Engineer: The target is the ubiquitin-like protein FUBI: MQLFVRSQELHTLEVTGRETVSQIKAHVASLEGIAPEDQVMLLAGTPLEDEATLGQCGVEALSTLEVAARMLGGKVHGSLARAGKVRGQTPKVAKQEKKKKTGRAK

The starting nanobody, numbered sequentially along its chain, is: QVQLVESGGGLVQPGGSLRLSCAASGFSISNYNMNWYRQVPGQGLEWVTSIKPGGRTYYADSVKGRFTVSRDNPKSTVSLQMNSLKPEDTGVYYCMAYQLSDPGNRHWGQGTQVTVSS

Predicted complex (target, then binder):
Amino acid sequence: MQLFVRSQELHTLEVTGRETVSQIKAHVASLEGIAPEDQVMLLAGTPLEDEATLGQCGVEALSTLEVAARMLGGKVHGSLARAGKVRGQTPKVAKQEKKKKTGRAK
Amino acid sequence: QVQLVESGGGLVQPGGSLRLSCAASGFSISNYNMNWYRQVPGQGLEWVTSIKPGGRTYYADSVKGRFTVSRDNPKSTVSLQMNSLKPEDTGVYYCMAYQLSDPGNRHWGQGTQVTVSS
């Protein structure tokens, strides 16, 4: 089944539902460069436990998970997409940059 | 400017060991999350390990028990001890640094080649 993961970019993953949240975090770390332990994975605003499977969390086909950064002191920062907008001082109007780069770190 | 330089890669037989080093310059690593990634040609990057400013370590399941990451903040270096190497560990190994206060500002090294082959 397809799963959407919204981090700095929107990613589409092929999953079985038997994967743990921890395994999805490792995959996001490979795509985005944020270590798994610095991620909080959210389903409809609810934080998911690392040891739970996607099936146990009630994740269905075409569900969207959101990734937030863990802040100092244990607080959750908002979406990484918002947190990652720090270079170049880009105007807020452009949420799509016309270039389609997916799945590449570096 | 900020720079990370990896070293210690090479050719090793299965079951062998290598120790990689990452030297940082132009910044203090003491407040940085330091990471190792690897890339097999024609594939994407794979997260391998992280070490926090306080020294707590995290490993991908595929390397747990075989790899050990460490940091020496005064020397601005991070090391990766790789034991019991497998052909699947072959790839270019990159050092990467970021802070949670600015996670979009990631610093990458140039990479060092590790080849595990008989």
């Amino acid at each position: 089944m397809q799963l959407f993961v919204r981090s700095q970019e929107l990613h589409t993953l092929e999953v079985t539902g038997r994967e743990t949240v921890s395994q999805i975090k490792a995959h996001v770390a490979s795509l985005e460069g944020i270590a798994p332990e610095d991620q909080v994975m959210l389903l409809a605003g609810t934080p998911l436990e690392d040891e739970a499977t996607l099936g146990q969390c009630g994740v269905e086909a075409l569900s969207t998970l959101e990734v937030a950064a863990r802040m100092l002191g244990g607080k959750v920062h908002g979406s990484l997409a918002r947190a990652g907008k720090v270079r170049g001082q880009t105007p807020k109007v452009a949420k799509q940059e016309k270039k389609k780069k997916t799945g590449r770190a570096k | 400017q900020v720079q990370l330089v990896e070293s210690g890669g090479g050719l090793v037989q299965p079951g062998g060991s290598l120790r990689l080093s990452c030297a940082a310059s132009g910044f203090s690593i003491s407040n940085y999350n330091m990471n190792w990634y690897r890339q097999v040609p024609g594939q994407g990057l794979e997260w391998v390990t992280s070490i926090k400013p306080g020294g707590r370590t995290y490993y991908a399941d595929s390397v747990k028990g075989r790899f050990t990451v460490s940091r020496d903040n005064p020397k601005s270096t991070v090391s990766l001890q790789m034991n019991s190497l497998k052909p699947e560990d072959t790839g270019v190994y990159y050092c990467m640094a970021y802070q949670l206060s600015d996670p979009g500002n990631r610093h990458w090294g140039q990479g060092t080649q590790v080849t595990v082959s008989s």

Analyst: All structures and binding outcomes here are computed predictions, not measurements.

Engineer: Does changing the binder's tyrosine 58 to histidine and tyrosine 98 to asparagine do anything to binding?

Analyst: Yes, it weakens predicted binding. In the starting design, our baseline, CDR2's Tyr58 rests against target Glu37. CDR3's Tyr98 packs against target Ile34 and Asp38 and hydrogen-bonds to Asp38 and the Ala35 backbone. The mutant has no reliable pose, and either edit could be responsible.

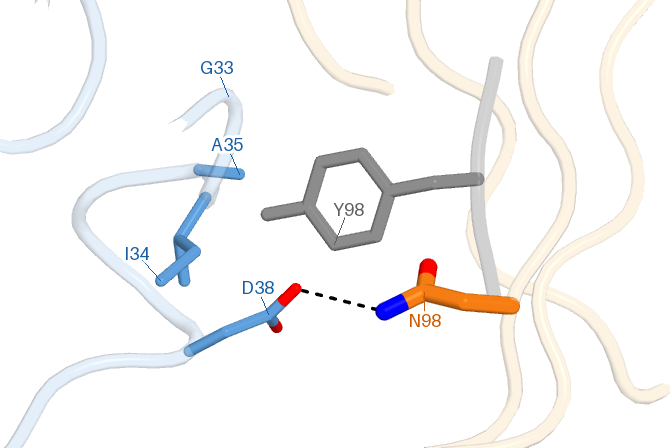
Tyrosine 98 to asparagine near target Ile34, Ala35 and Asp38, with the old side chain gray, the new orange and target residues blue. Each close-up shows one of several predicted models, with close polar atoms joined by dashes; the discussion ignores those that don't recur across predictions.

Engineer: Is binding preserved with asparagine 33 to aspartate?

Analyst: No, predicted binding is reduced. Asn33, in CDR1, hydrogen-bonds to target Asp38. The mutant's placement is uncertain, but aspartate would probably set one negative charge against another.

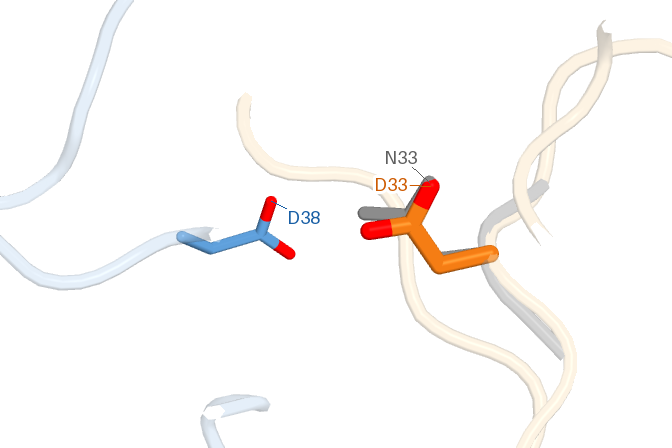
Asparagine 33 to aspartate near target Asp38, overlaid on the earlier pose.

Engineer: Is serine 50 to alanine stronger, weaker or unchanged?

Analyst: Weaker, by prediction. Ser50, in CDR2, hydrogen-bonds to target Glu37. Alanine lacks the hydroxyl, and no dependable pose emerges, suggesting that this small polar contact matters.

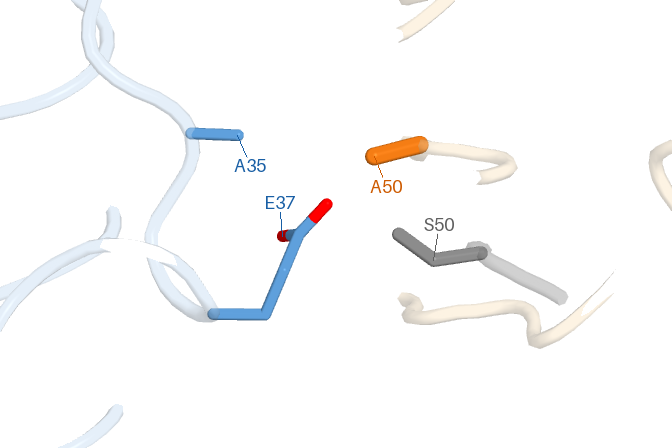
Serine 50 to alanine near target Ala35 and Glu37.

Engineer: How's binding affected by tyrosine 98 to aspartate?

Analyst: Negatively, in the model, and the pose is unresolved. Aspartate probably cannot span tyrosine's contacts with the target, and it brings negative charge toward target Asp38.

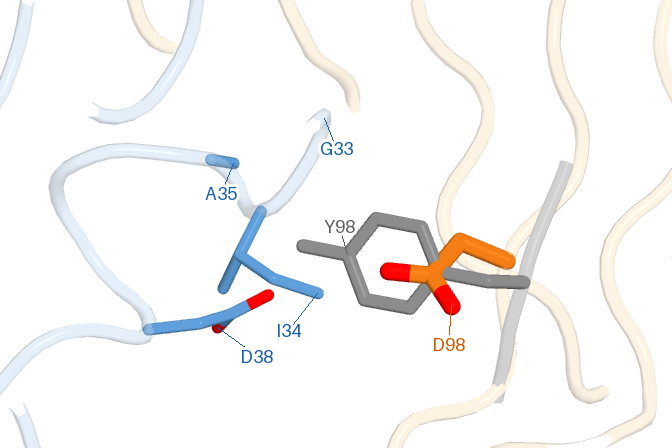
Tyrosine 98 to aspartate near target Ile34, Ala35 and Asp38, overlaid on the earlier pose.

Engineer: How does serine 50 to leucine with tyrosine 58 to serine compare with the baseline?

Analyst: It is expected to bind more weakly, with no clear docking position. Both original residues touch target Glu37, so losing a hydroxyl at one and a ring at the other plausibly leaves it poorly held.

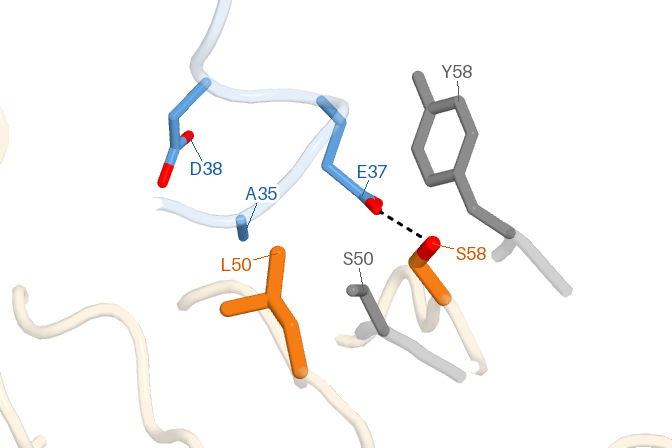
Serine 50 to leucine and tyrosine 58 to serine near target Ala35, Glu37 and Asp38.

Engineer: Do asparagine 33 to serine and glycine 54 to aspartate do anything?

Analyst: Yes, they strengthen predicted binding, and both enter the baseline. Ser33 only grazes target Asp38, so the old hydrogen bond appears dispensable. Position 54, in CDR2, makes no lasting contact before or after. The pose shifts and binder Arg106 gains packing against target Val86, but neither edit can be credited alone.

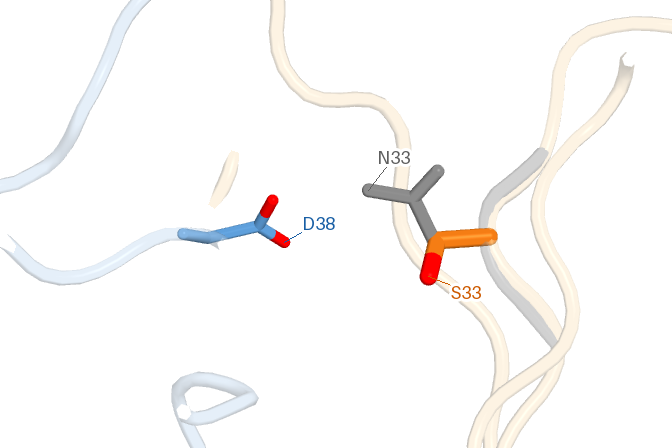
Asparagine 33 to serine near target Asp38, with the old binder overlaid on the new pose.

Engineer: Is binding preserved with isoleucine 51 to threonine and leucine 100 to valine?

Analyst: Preserved and improved, the model says, so both are carried forward. CDR3's Leu100 lies against target Asp38, whereas Val100 meets target Leu72, a more natural hydrophobic partner. Binder Leu45 and Pro103 also gain contacts with target Ala94 and Ile34, respectively. CDR2's position 51 has no steady contact either way, though its edit could contribute indirectly.

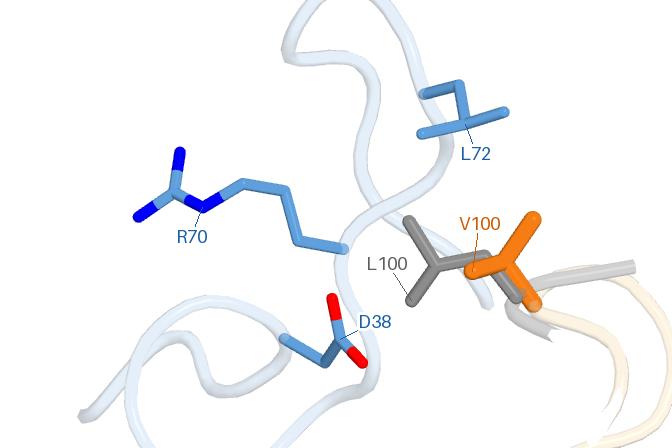
Leucine 100 to valine near target Asp38, Arg70 and Leu72.

Engineer: Sort histidine 107 to lysine: stronger, weaker or no change?

Analyst: Essentially no predicted change, so the baseline keeps histidine. The pose moves, but neither side chain at this CDR3 position engages the target consistently.

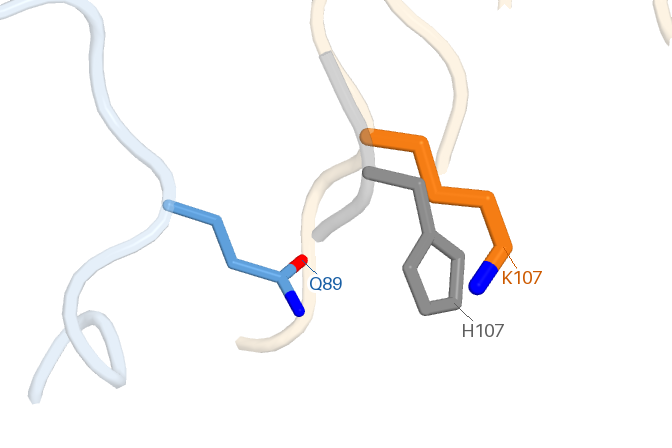
Histidine 107 to lysine near target Gln89.

Engineer: How's binding affected by tyrosine 98 to serine with asparagine 105 to aspartate?

Analyst: Very negatively, in a prediction that yields no trustworthy pose. CDR3's Asn105 has no steady target contact, so suspicion falls on position 98. Serine keeps a hydroxyl but probably lacks the reach to bridge target Ala35 and Asp38.

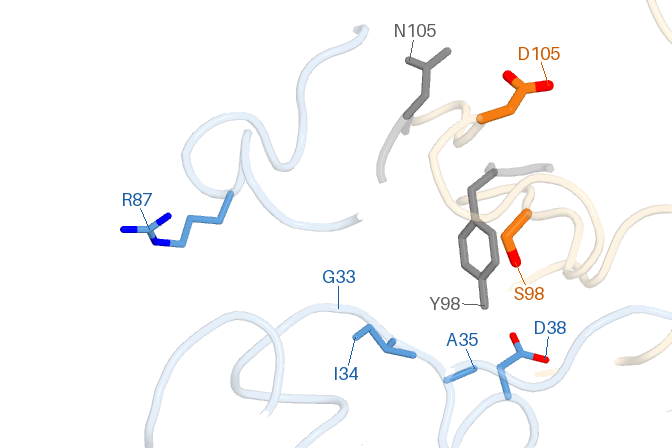
Tyrosine 98 to serine and asparagine 105 to aspartate near target Ala35, Asp38 and Arg87.

Engineer: How does lysine 52 to leucine with arginine 106 to serine compare?

Analyst: It is predicted to bind far more weakly than the baseline. CDR2's Lys52 forms salt bridges with target Glu37 and Asp38. CDR3's Arg106 hydrogen-bonds to the target's Glu32 backbone and packs against Gly33 and Ile34. Two positive charges facing an acidic patch go at once, which may explain why no convincing pose remains.

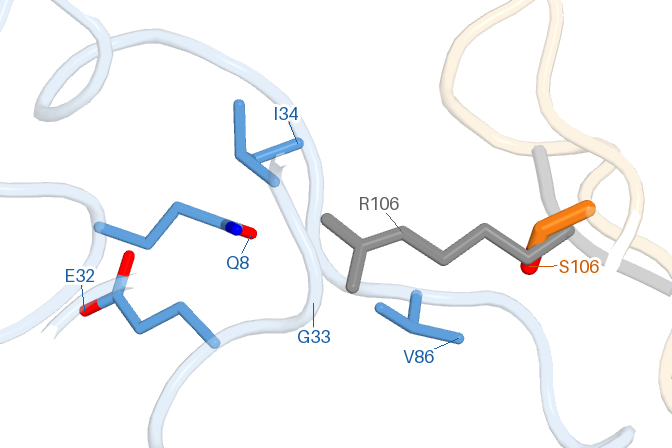
Arginine 106 to serine near target Glu32, Gly33 and Ile34, overlaid on the earlier pose.

Engineer: Does tyrosine 98 to glycine do anything?

Analyst: Yes, it sharply weakens predicted binding and leaves the pose undetermined. Glycine has no side chain to reach target Ala35 or Asp38, and it may also loosen the binder's loop.

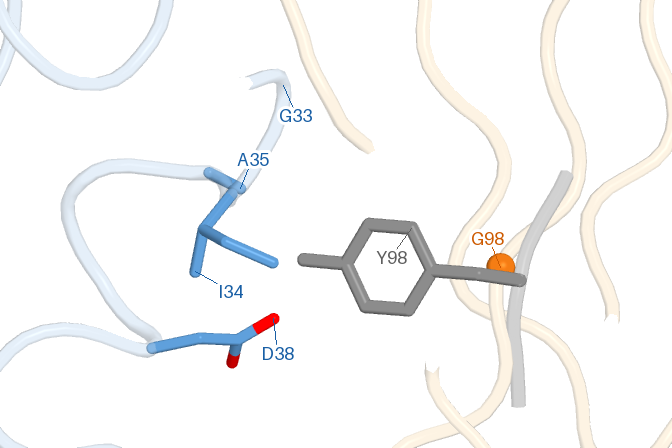
Tyrosine 98 to glycine near target Ile34, Ala35 and Asp38, overlaid on the earlier pose.

Engineer: Is binding preserved with serine 33 to tyrosine and serine 50 to arginine?

Analyst: No, predicted binding is greatly reduced. The serines sit by target Asp38 and Glu37, respectively. Arginine's charge looks suitable, but two bulky replacements may crowd the site. Without a credible pose, that remains an inference.

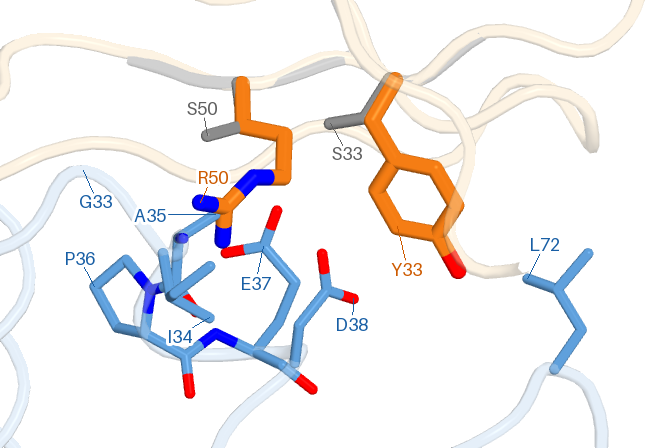
Serine 33 to tyrosine and serine 50 to arginine near target Glu37 and Asp38, overlaid on the earlier pose.

Engineer: Which bin for arginine 106 to lysine: stronger, weaker or no change?

Analyst: A stronger predicted binder, and the new baseline. Lysine keeps the charge, the bond to the target's Glu32 backbone and the packing against Gly33, but drops Ile34. As the pose shifts, binder Tyr37 loses its bond to the target's Gly33 backbone, and binder Leu45 leaves target Ala94. These contacts don't explain the gain.

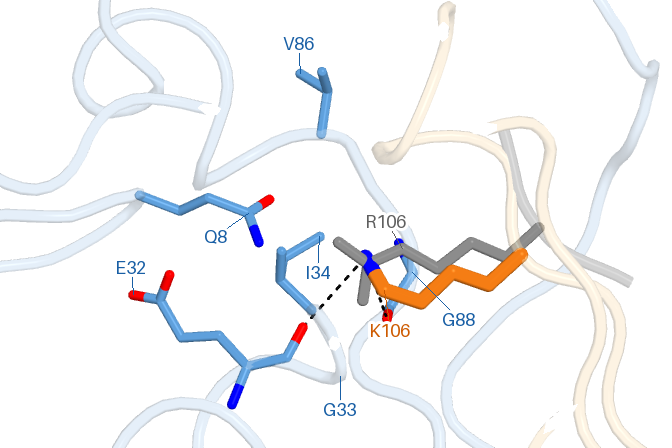
Arginine 106 to lysine near target Glu32, Gly33 and Ile34.

Engineer: How's binding affected by lysine 52 to serine with valine 100 to leucine?

Analyst: Very negatively, as modelled. Ser52 only brushes target Glu37, and both salt bridges vanish. Leu100 adds target Arg70 to the Asp38 and Met71 contacts that valine makes in this baseline. In the shifted pose, binder Asp61 bonds to target Gln23, while binder Lys106 loses its bond to target Glu32. The new contacts apparently cannot compensate.

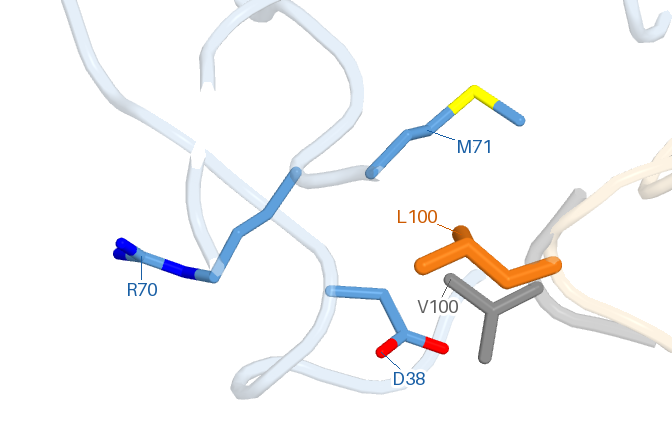
Valine 100 to leucine near target Asp38, Arg70 and Met71, with the old binder overlaid on the new pose.

Engineer: How does serine 28 to threonine with lysine 52 to serine compare?

Analyst: It is expected to bind more weakly than the baseline. CDR1's position 28 has no stable contact either way. The pose moves, Ser52 hydrogen-bonds to target Glu37, and binder Asp61 again bonds to target Gln23. These bonds seem a poor exchange for lysine's salt bridges.

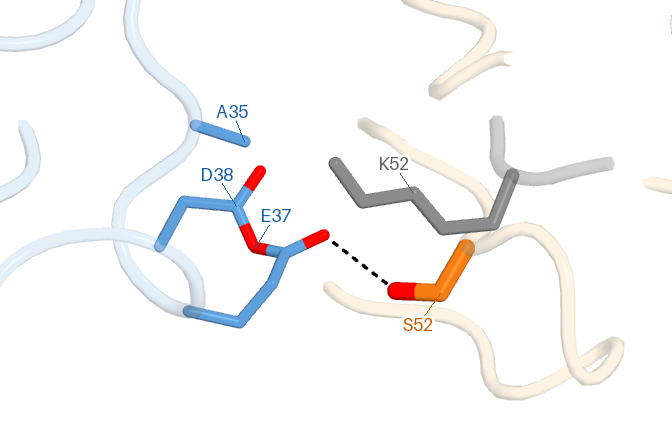
Lysine 52 to serine near target Glu37 and Asp38.

Engineer: Do glutamine 99 to isoleucine and valine 100 to leucine do anything?

Analyst: Yes, they weaken predicted binding. CDR3's position 99 forms no steady contact before or after, and Leu100 touches target Asp38 and Met71 just as valine does. The pose shifts, but the contacts offer no explanation.

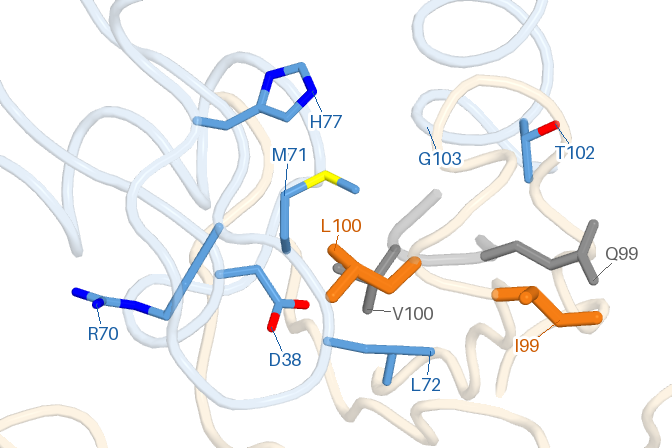
Glutamine 99 to isoleucine and valine 100 to leucine near target Asp38, Arg70 and Met71.

Engineer: Is binding preserved with serine 50 to glutamine and aspartate 102 to glutamate?

Analyst: No, predicted binding falls steeply. Gln50 trades serine's bond to target Glu37 for one to Asp38 and packing against Ala35. The pose shifts, binder Lys52 loses its hold on target Glu37, and binder Trp47 leaves target Ala26. CDR3's position 102 makes no steady contact either way, so the longer glutamine is the likelier cause.

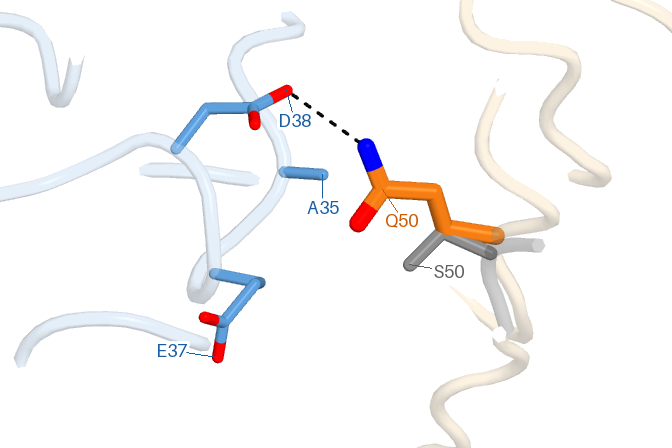
Serine 50 to glutamine near target Ala35, Glu37 and Asp38.

Engineer: Which design is best overall?

Analyst: The baseline carrying asparagine 33 to serine, isoleucine 51 to threonine, glycine 54 to aspartate, leucine 100 to valine and arginine 106 to lysine. Its predicted binding is far better than the start's, though the interface is only moderately certain. Its sequence is: QVQLVESGGGLVQPGGSLRLSCAASGFSISNYSMNWYRQVPGQGLEWVTSTKPDGRTYYADSVKGRFTVSRDNPKSTVSLQMNSLKPEDTGVYYCMAYQVSDPGNKHWGQGTQVTVSS

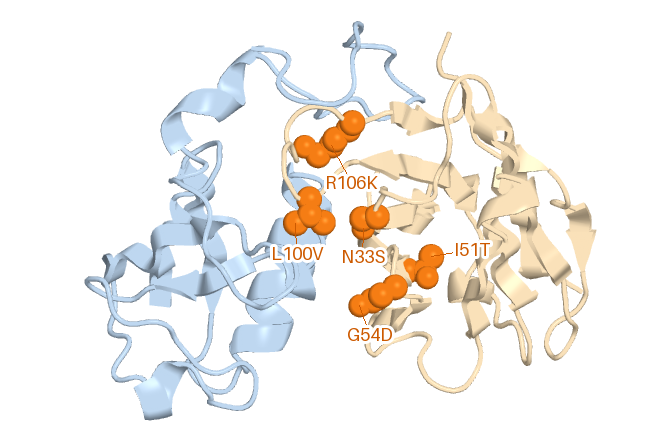
The final complex, with the target pale blue, the binder pale orange and side chains differing from the start as orange spheres.

Engineer: What does this target want from a binder?

Analyst: The predictions favor surrounding the target's acidic Glu37 and Asp38 with a positive lysine at binder position 52, a small hydroxyl-bearing serine at 50, and tyrosines at 58 and 98, the latter also reaching the target's Ala35 backbone. The binder's framework Tyr37 and Trp47, never varied, join Met96 and Pro103 in covering the target stretch from Ala26 to Pro36. Lysine at binder 106 suits the target's Glu32 backbone, and compact valine at 100 seems preferable beside target Met71, though it is never tested alone.

The predictions argue against aspartate at binder 33 or 98, shrinking Tyr98, removing the charge at 52, and either stripping the hydroxyl from Ser50 or enlarging it.